# Tuning a nanobody against a Roadblock/LC7 protein

The target is a Roadblock/LC7 domain-containing protein from Candidatus Lokiarchaeota archaeon.

Target sequence: MSKESSEQPVVKNVRLILDEIKKKGNLNGVLFSYKEGSLIADNIEAQLDKSVFSSMCASVLESASSLGKSSGGLKLKKIITELESQIIIILECSDDTFLTLLLNQNSETGKILSNINYYIRKIILLYEQRK

Starting nanobody, numbered sequentially like the target: QVQLVESGGGLVQAGGSLRLSCAASGFTISTGIIYWYRQAPGKEREWVAAIAGSTGRTRYADSVKGRFTISRDNAKNTVYLQMNSLKPEDTAVYYCNVFFIGEDNELLDYWGQGTQVTVSA

The predicted pose of the binder on its target:
């Protein structure tokens, strides 16, 4: 009972938005991270090392951004990694944060992508209110 | 029940100014984040500005920075959007939106009906 009280309220509130994204898209999970790699909030239930995974996604984001710069200064829009039975989508949120979506074959990809910028805006403005 | 009522829209020539109001009832704006969005015909609704009701902290879309100012009056439970140096591309229906976390940790997302802003060349 008392162990849940140590989480900062803003992180709990961000997670509620991640839960809505997960539900609307029928996703495996959502992660919200700093671009330096540290995890802020997630709702992943699968057994994976979340810190390592977050760091790997941050490295992919950095490399993709550099690729855009090398290709004529193009801005990165999103990263889609299509694996055999899973899709990982990485989206910038702010200058120092990003969102990672874990999709499966049953995910509502079109529905979630058409609404994702709305949720990103809510997350960023809520999170920046933490100060 | 939560209600948001926008007002202050109208027809104005380019370079002119308008002030929009969003009067809230059924919740206290000091407890949430209040947003302005707009939607031009045939386009997706886009975010314009936001204010945190508790702190007064503001954020703006790049397309309106320096021209638009969002403010609030917590005593009147009202949010304003002062729009200066209006351009024809600012023509849209402007919506007030509030987002907050309810007592049961539910996400609450309310929208007004919108007010038309038309900027003629």
């Amino acid at each position: 009972m008392s162990k849940e009280s140590s989480e900062q309220p803003v992180v709990k509130n961000v997670r509620l938005i991640l839960d809505e994204i997960k539900k609307k898209g029928n996703l495996n999970g959502v992660l919200f991270s700093y671009k330096e790699g540290s995890l802020i909030a997630d709702n992943i239930e699968a057994q994976l090392d979340k810190s390592v995974f977050s760091s790997m996604c941050a490295s992919v984001l950095e490399s993709a951004s550099s690729l855009g710069k090398s290709s004529g200064g193009l801005k990165l829009k999103k990263i889609i990694t299509e694996l055999e039975s899973q899709i990982i989508i990485i989206l910038e949120c702010s200058d120092d944060t990003f969102l990672t979506l874990l999709l499966n074959q049953n995910s509502e990809t079109g529905k979630i992508l058409s609404n994702i910028n709305y949720y990103i805006r809510k997350i960023i403005l809520l999170y920046e209110q933490r100060k | 029940q939560v209600q948001l009522v926008e007002s202050g829209g109208g027809l104005v020539q380019a370079g002119g100014s308008l002030r929009l109001s969003c009067a809230a009832s059924g919740f206290t704006i000091s407890t949430g984040i209040i947003y302005w969005y707009r939607q031009a015909p045939g386009k997706e609704r886009e975010w314009v500005a936001a204010i945190a009701g508790s702190t007064g902290r503001t954020r703006y879309a790049d397309s309106v920075k320096g021209r638009f100012t969002i403010s609030r009056d917590n005593a009147k439970n009202t949010v304003y959007l002062q729009m200066n140096s209006l351009k024809p591309e600012d023509t849209a229906v402007y919506y007030c939106n509030v987002f907050f976390i309810g007592e049961d940790n539910e996400l609450l997302d309310y929208w007004g009906q919108g007010t038309q802003v038309t900027v003629s060349a």

All structures and binding effects here are model predictions, not experimental findings.

## The aromatic center and the polar rim

Design 1 changes Y to F at position 35, in CDR1, and is predicted to preserve affinity. Y35 packs against target K122 and L125, while F35 lies against target R121 and K122. Both rings can cover the greasy stems of these basic residues, so the hydroxyl seems dispensable here. The starting nanobody remains the parent sequence, the best so far and the base for each new design.

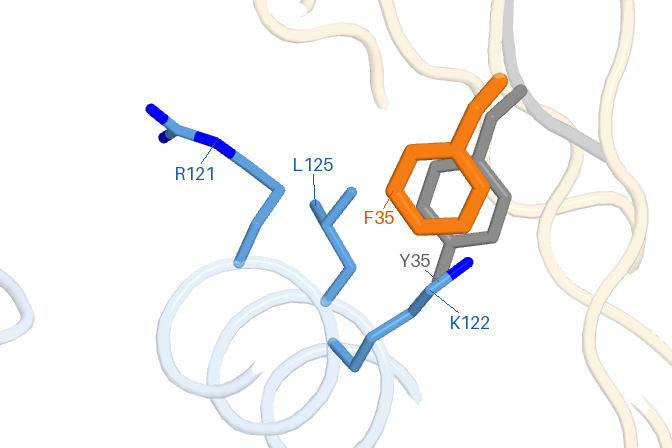
Y to F at position 35 beside target R121, K122 and L125, with the old side chain gray, the new one orange and target residues blue. In every panel, a dashed line is a polar contact in that particular model; some don't hold up in repeat predictions, and the text doesn't count them.

Design 2 substitutes D to N at position 109, in CDR3, which reduces predicted affinity. D109 hydrogen-bonds to target Y118, and a neutral amide is a weaker acceptor than a carboxylate. The charge may therefore matter, but the variant has no reliable pose to confirm this, and D109 stays.

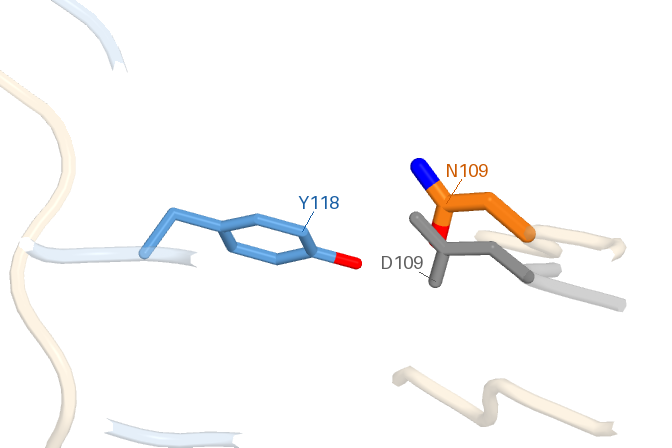
D to N at position 109, overlaid on the parent's pose near target Y118.

Under design 3, S to T at position 54 in CDR2, computed affinity holds steady. S54 only grazes target Q129, and T54 makes no lasting contact. The extra methyl apparently has nothing to grip, and it is not adopted.

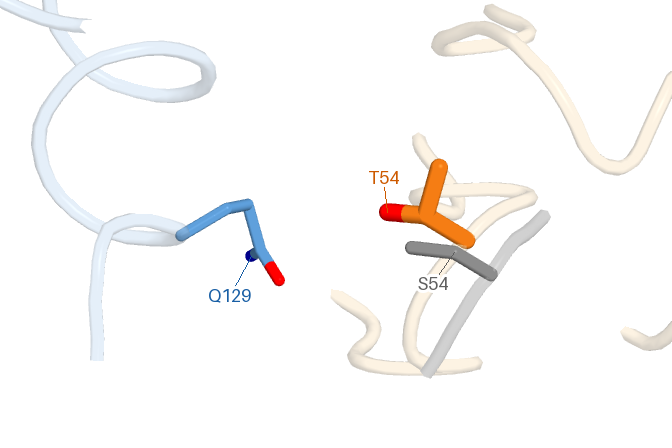
S to T at position 54, near target Q129.

Design 4 combines R to L at position 59, in CDR2, with D to Q at position 109, and is a worse predicted binder than the parent sequence. R59 rests on target L125 and forms a salt bridge with target E128, which leucine cannot do. Glutamine removes the charge facing target Y118. The variant's pose is uncertain and either mutation could be responsible, so both are dropped.

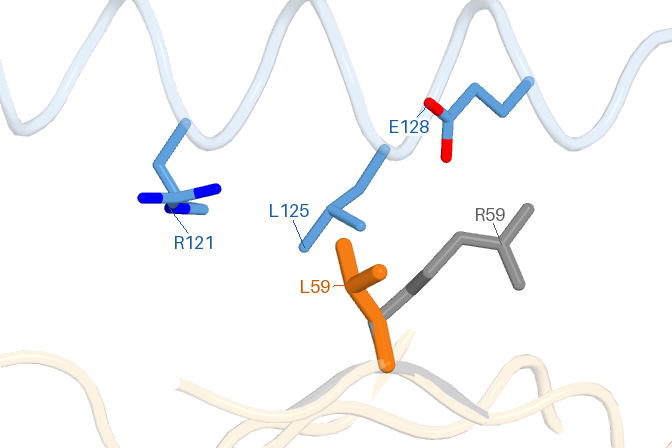
R to L at position 59, overlaid on the parent's pose near target R121, L125 and E128.

In design 5, G to S at position 102 helps predicted binding. Neither residue at this CDR3 position holds a contact with the target, so the interface offers no explanation. Serine may restrain a loop that glycine leaves flexible. S102 joins the parent sequence.

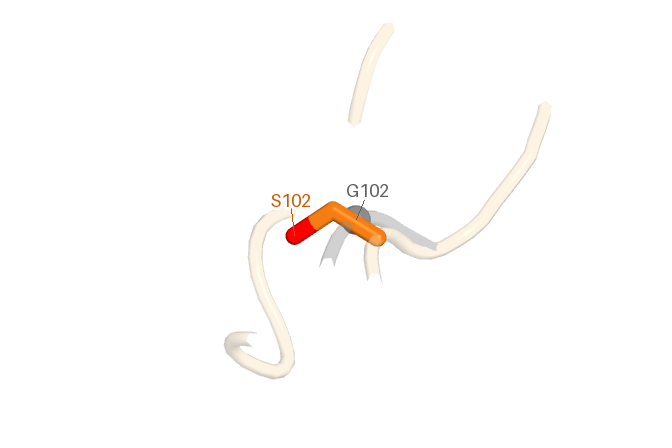
G to S at position 102, with no target residue close enough to draw.

## CDR1 and the neighboring loops

Design 6, I to L at position 33 in CDR1, pushes predicted binding sharply upward. I33 touches target L125 and Q129, whereas L33 meets target L125 and L126. Leucine branches farther from the backbone and may fit this hydrophobic surface more comfortably. Other binder contacts shift too: Y35 gains a hydrogen bond to the backbone of target R121, and W111 leaves target Y118. L33 is carried forward.

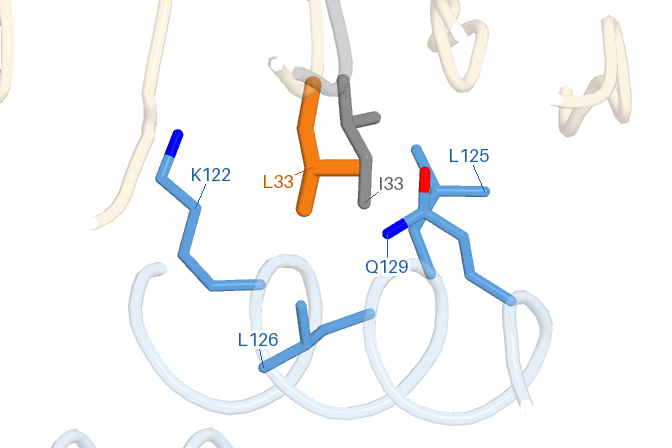
I to L at position 33, among target K122, L125, L126 and Q129.

Design 7 pairs Y to F at position 35 with N to D at position 105, in CDR3, and is predicted to enhance affinity. F35 gives up the backbone hydrogen bond but still packs on target K122 and L125. D105 stays against target L16 and turns a hydrogen bond with target K12 into a salt bridge. That charge pairing is attractive, though this design cannot divide the credit. Both mutations enter the parent sequence.

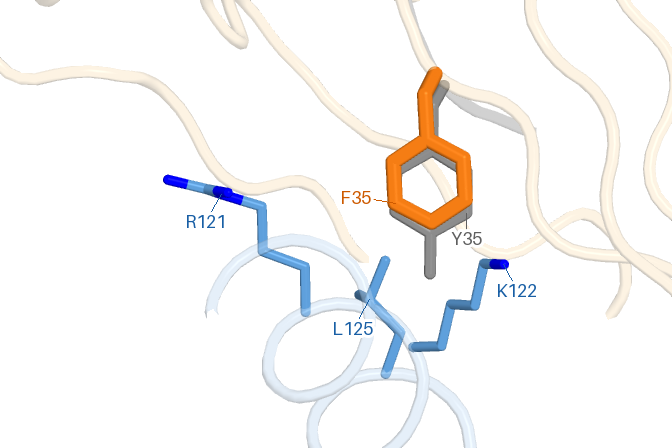
Y to F at position 35, beside target R121, K122 and L125.

The substitution in design 8, S to G at position 54, is neutral for predicted affinity. S54 now hydrogen-bonds to target Q129. Glycine scarcely reaches that residue, but binder A52 comes to rest against it. As with threonine, the position seems tolerant, and S54 stays.

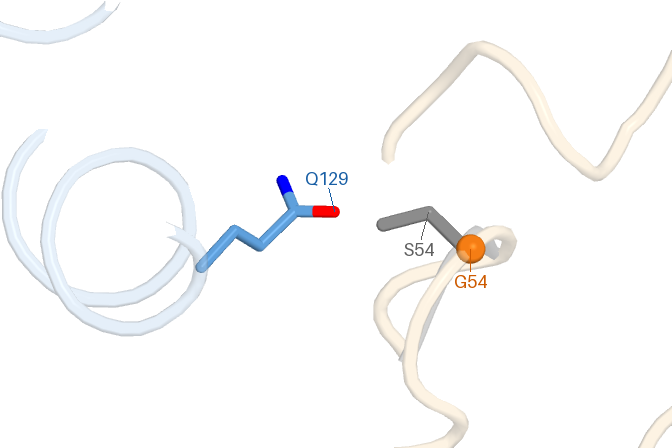
S to G at position 54, near target Q129.

Under design 9, L to I at position 33, computed affinity falls steeply. L33 here contacts target K122 and L125, while I33 contacts target L125 and L126. Leucine touched that same pair in design 6, so the choice of neighbors does not explain the loss. Both comparisons favor leucine, suggesting that side-chain shape matters, and L33 is retained.

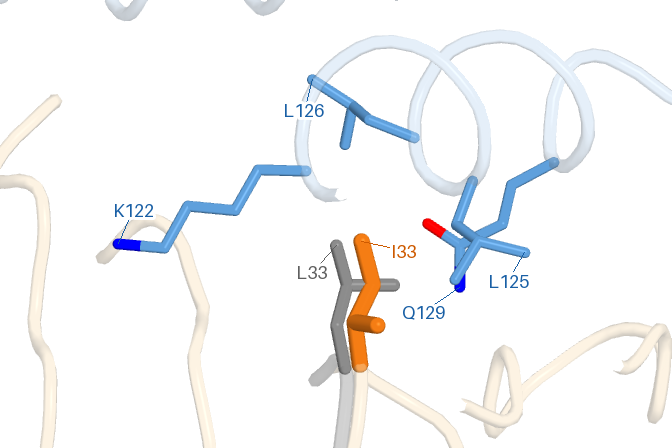
L to I at position 33, among target K122, L125, L126 and Q129.

## CDR2 and the face of the target's C-terminal helix

Design 10, R to N at position 57 in CDR2, is predicted to bind about as well as the parent sequence. Both side chains merely brush target L125 and E128. Arginine's charge seems to contribute little despite the nearby glutamate, and the parent sequence is unchanged.

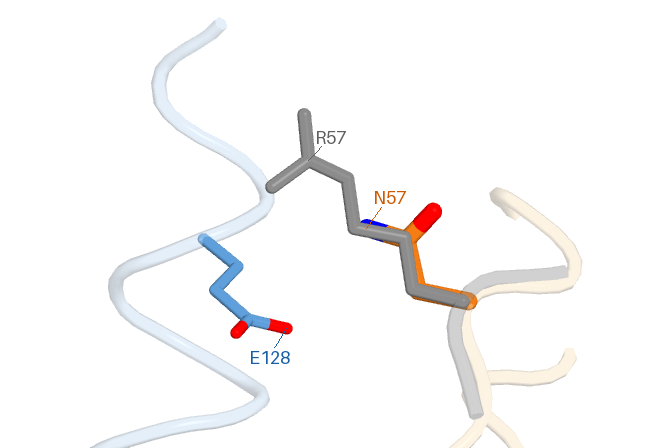
R to N at position 57, near target E128.

In design 11, F to D at position 35 with D to W at position 105 strongly hinders predicted binding. D35 forms a salt bridge with target K122, but the ring's packing is gone and binder D109 loses its own bridge to that lysine. W105 lies against target K12 and L16 without pairing charges. Placing a carboxylate on a greasy patch is probably costly, though either mutation may contribute. Neither is kept.

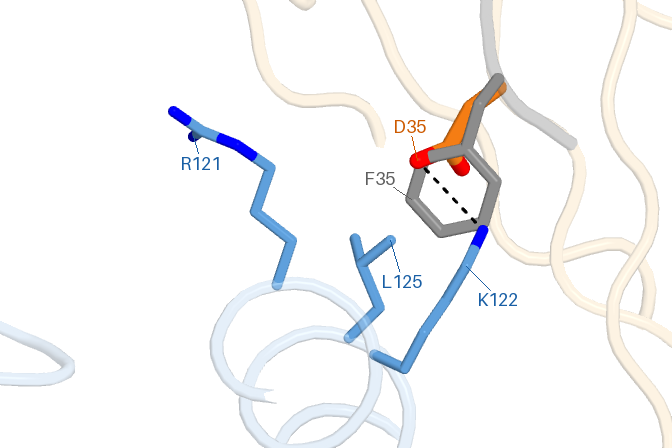
F to D at position 35, beside target R121, K122 and L125.

Design 12, R to Y at position 57, moves predicted binding upward. Where arginine made only glancing contact, tyrosine packs across target L125, E128 and Q129 and hydrogen-bonds to E128. A broad ring with a polar tip plausibly fills a site that arginine and asparagine leave underused. Elsewhere, binder F35 gains contact with target R121, and binder D109 loses its hydrogen bond to target Y118. Y57 becomes part of the parent sequence.

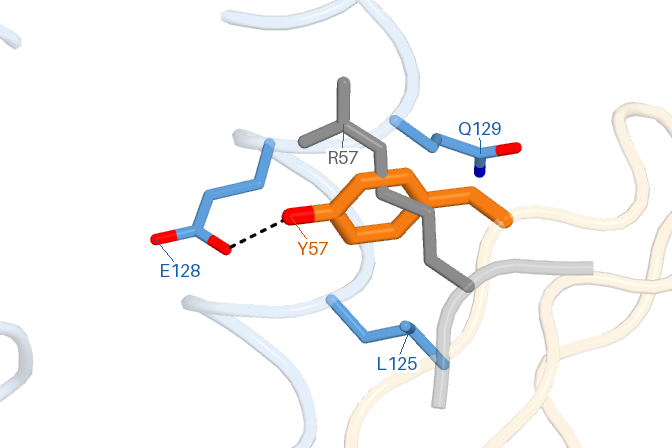
R to Y at position 57, beside target L125, E128 and Q129.

Design 13, F to Y at position 35, is predicted to lower affinity. Both rings pack on target R121, K122 and L125, and tyrosine adds a hydrogen bond to the R121 backbone. Binder R45 loses contact with target Y118, but the contacts do not clearly explain the decline. Since the two rings tied in design 1, the hydroxyl's cost seems to depend on the surrounding sequence. F35 stays.

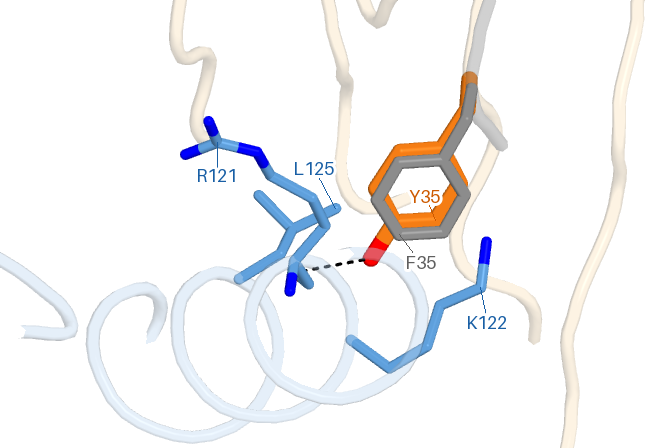
F to Y at position 35, beside target R121, K122 and L125.

The substitution in design 14, A to I at position 52 in CDR2, reduces predicted affinity. Isoleucine touches the same target residues as alanine, L125 and Q129, while binder S54 and T55 both lose hydrogen bonds to Q129. The added bulk may hold the loop away from the helix, and A52 is retained.

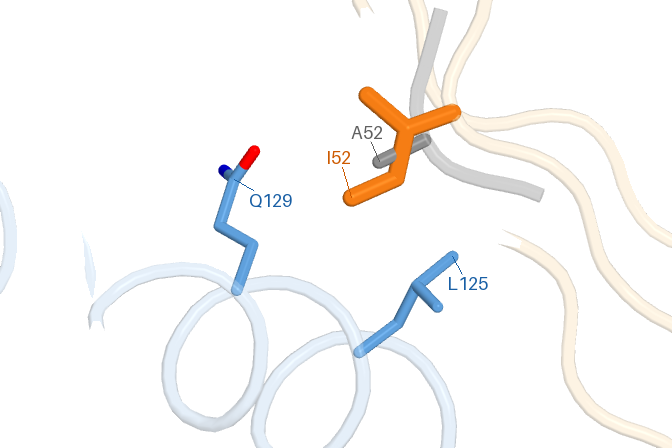
A to I at position 52, beside target L125 and Q129.

## CDR3 and the target's N-terminal helix

Under design 15, I to N at position 101 with D to T at position 105, computed affinity goes far down. In CDR3, I101 packs on target N13 and L16, whereas asparagine only skims them and target L126. T105 keeps neither the salt bridge to target K12 nor the contact with target L16. Hydrophobic cover and charge pairing vanish together, so their shares are unknown. Both mutations are discarded.

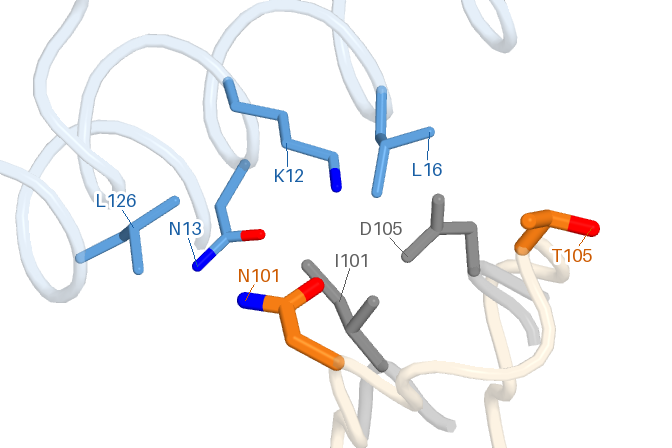
I to N at position 101 and D to T at position 105, near target K12, N13, L16 and L126.

Design 16 combines Y to R at position 57 with L to I at position 107, in CDR3, and is a much worse predicted binder than the parent sequence. R57 loses the ring's packing and hydrogen bond, hardly reaching target E128. I107 keeps leucine's contacts with target L16 and E20 and adds target I17. Design 12 suggests that losing tyrosine accounts for some of the drop, but isoleucine's effect is not isolated. Neither mutation is kept.

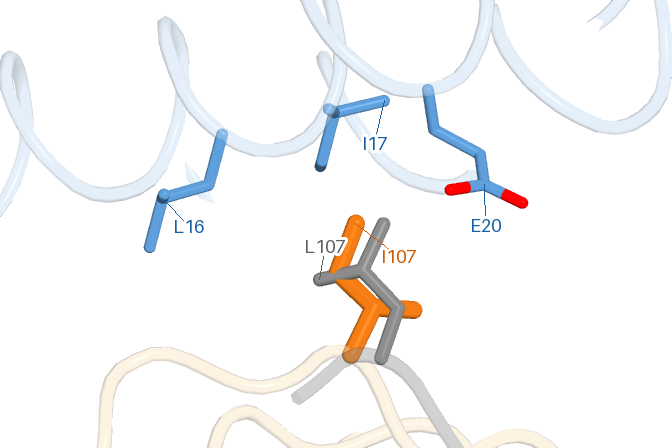
L to I at position 107, beside target L16, I17 and E20.

## The interface as a whole

The best overall is design 12, which carries L33, F35, Y57, S102 and D105. It has a confidently modelled interface and is predicted to bind far better than the starting nanobody.

Final sequence: QVQLVESGGGLVQAGGSLRLSCAASGFTISTGLIFWYRQAPGKEREWVAAIAGSTGYTRYADSVKGRFTISRDNAKNTVYLQMNSLKPEDTAVYYCNVFFISEDDELLDYWGQGTQVTVSA

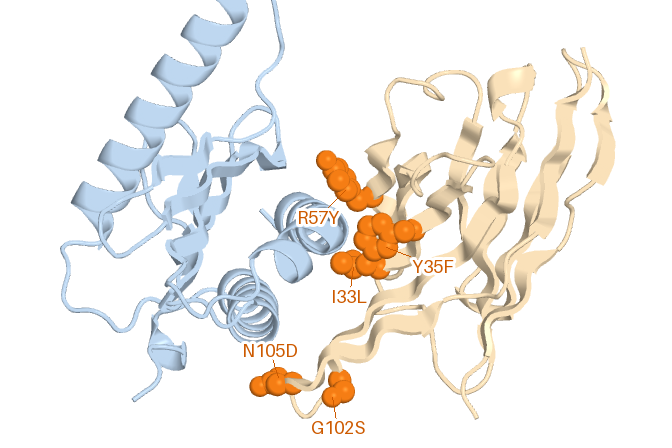
The whole final complex, with the target pale blue, the binder pale orange and the side chains that differ from the start as orange spheres.

The predictions favor close hydrophobic cover over target R121, K122, L125 and L126. On the binder, this means leucine rather than isoleucine at 33, phenylalanine at 35, a small residue at 52, and tyrosine at 57 reaching toward target E128. Serine is preferred to glycine at 102 despite making no steady contact, while position 54 tolerates the small residues tried.

Around this center, the modelled interface pairs binder R59 with target E128, D105 with target K12, and D109 with target K122. Binder I101 and L107 cover target L16. Of these five binder positions, only 109 is tested alone, so support for the others is less direct.

The predictions argue against bulk at 52, an amide at 109, and combinations that strip away both hydrophobic packing and charge pairing. An added hydrogen bond or salt bridge, as at position 35, does not by itself ensure better predicted binding.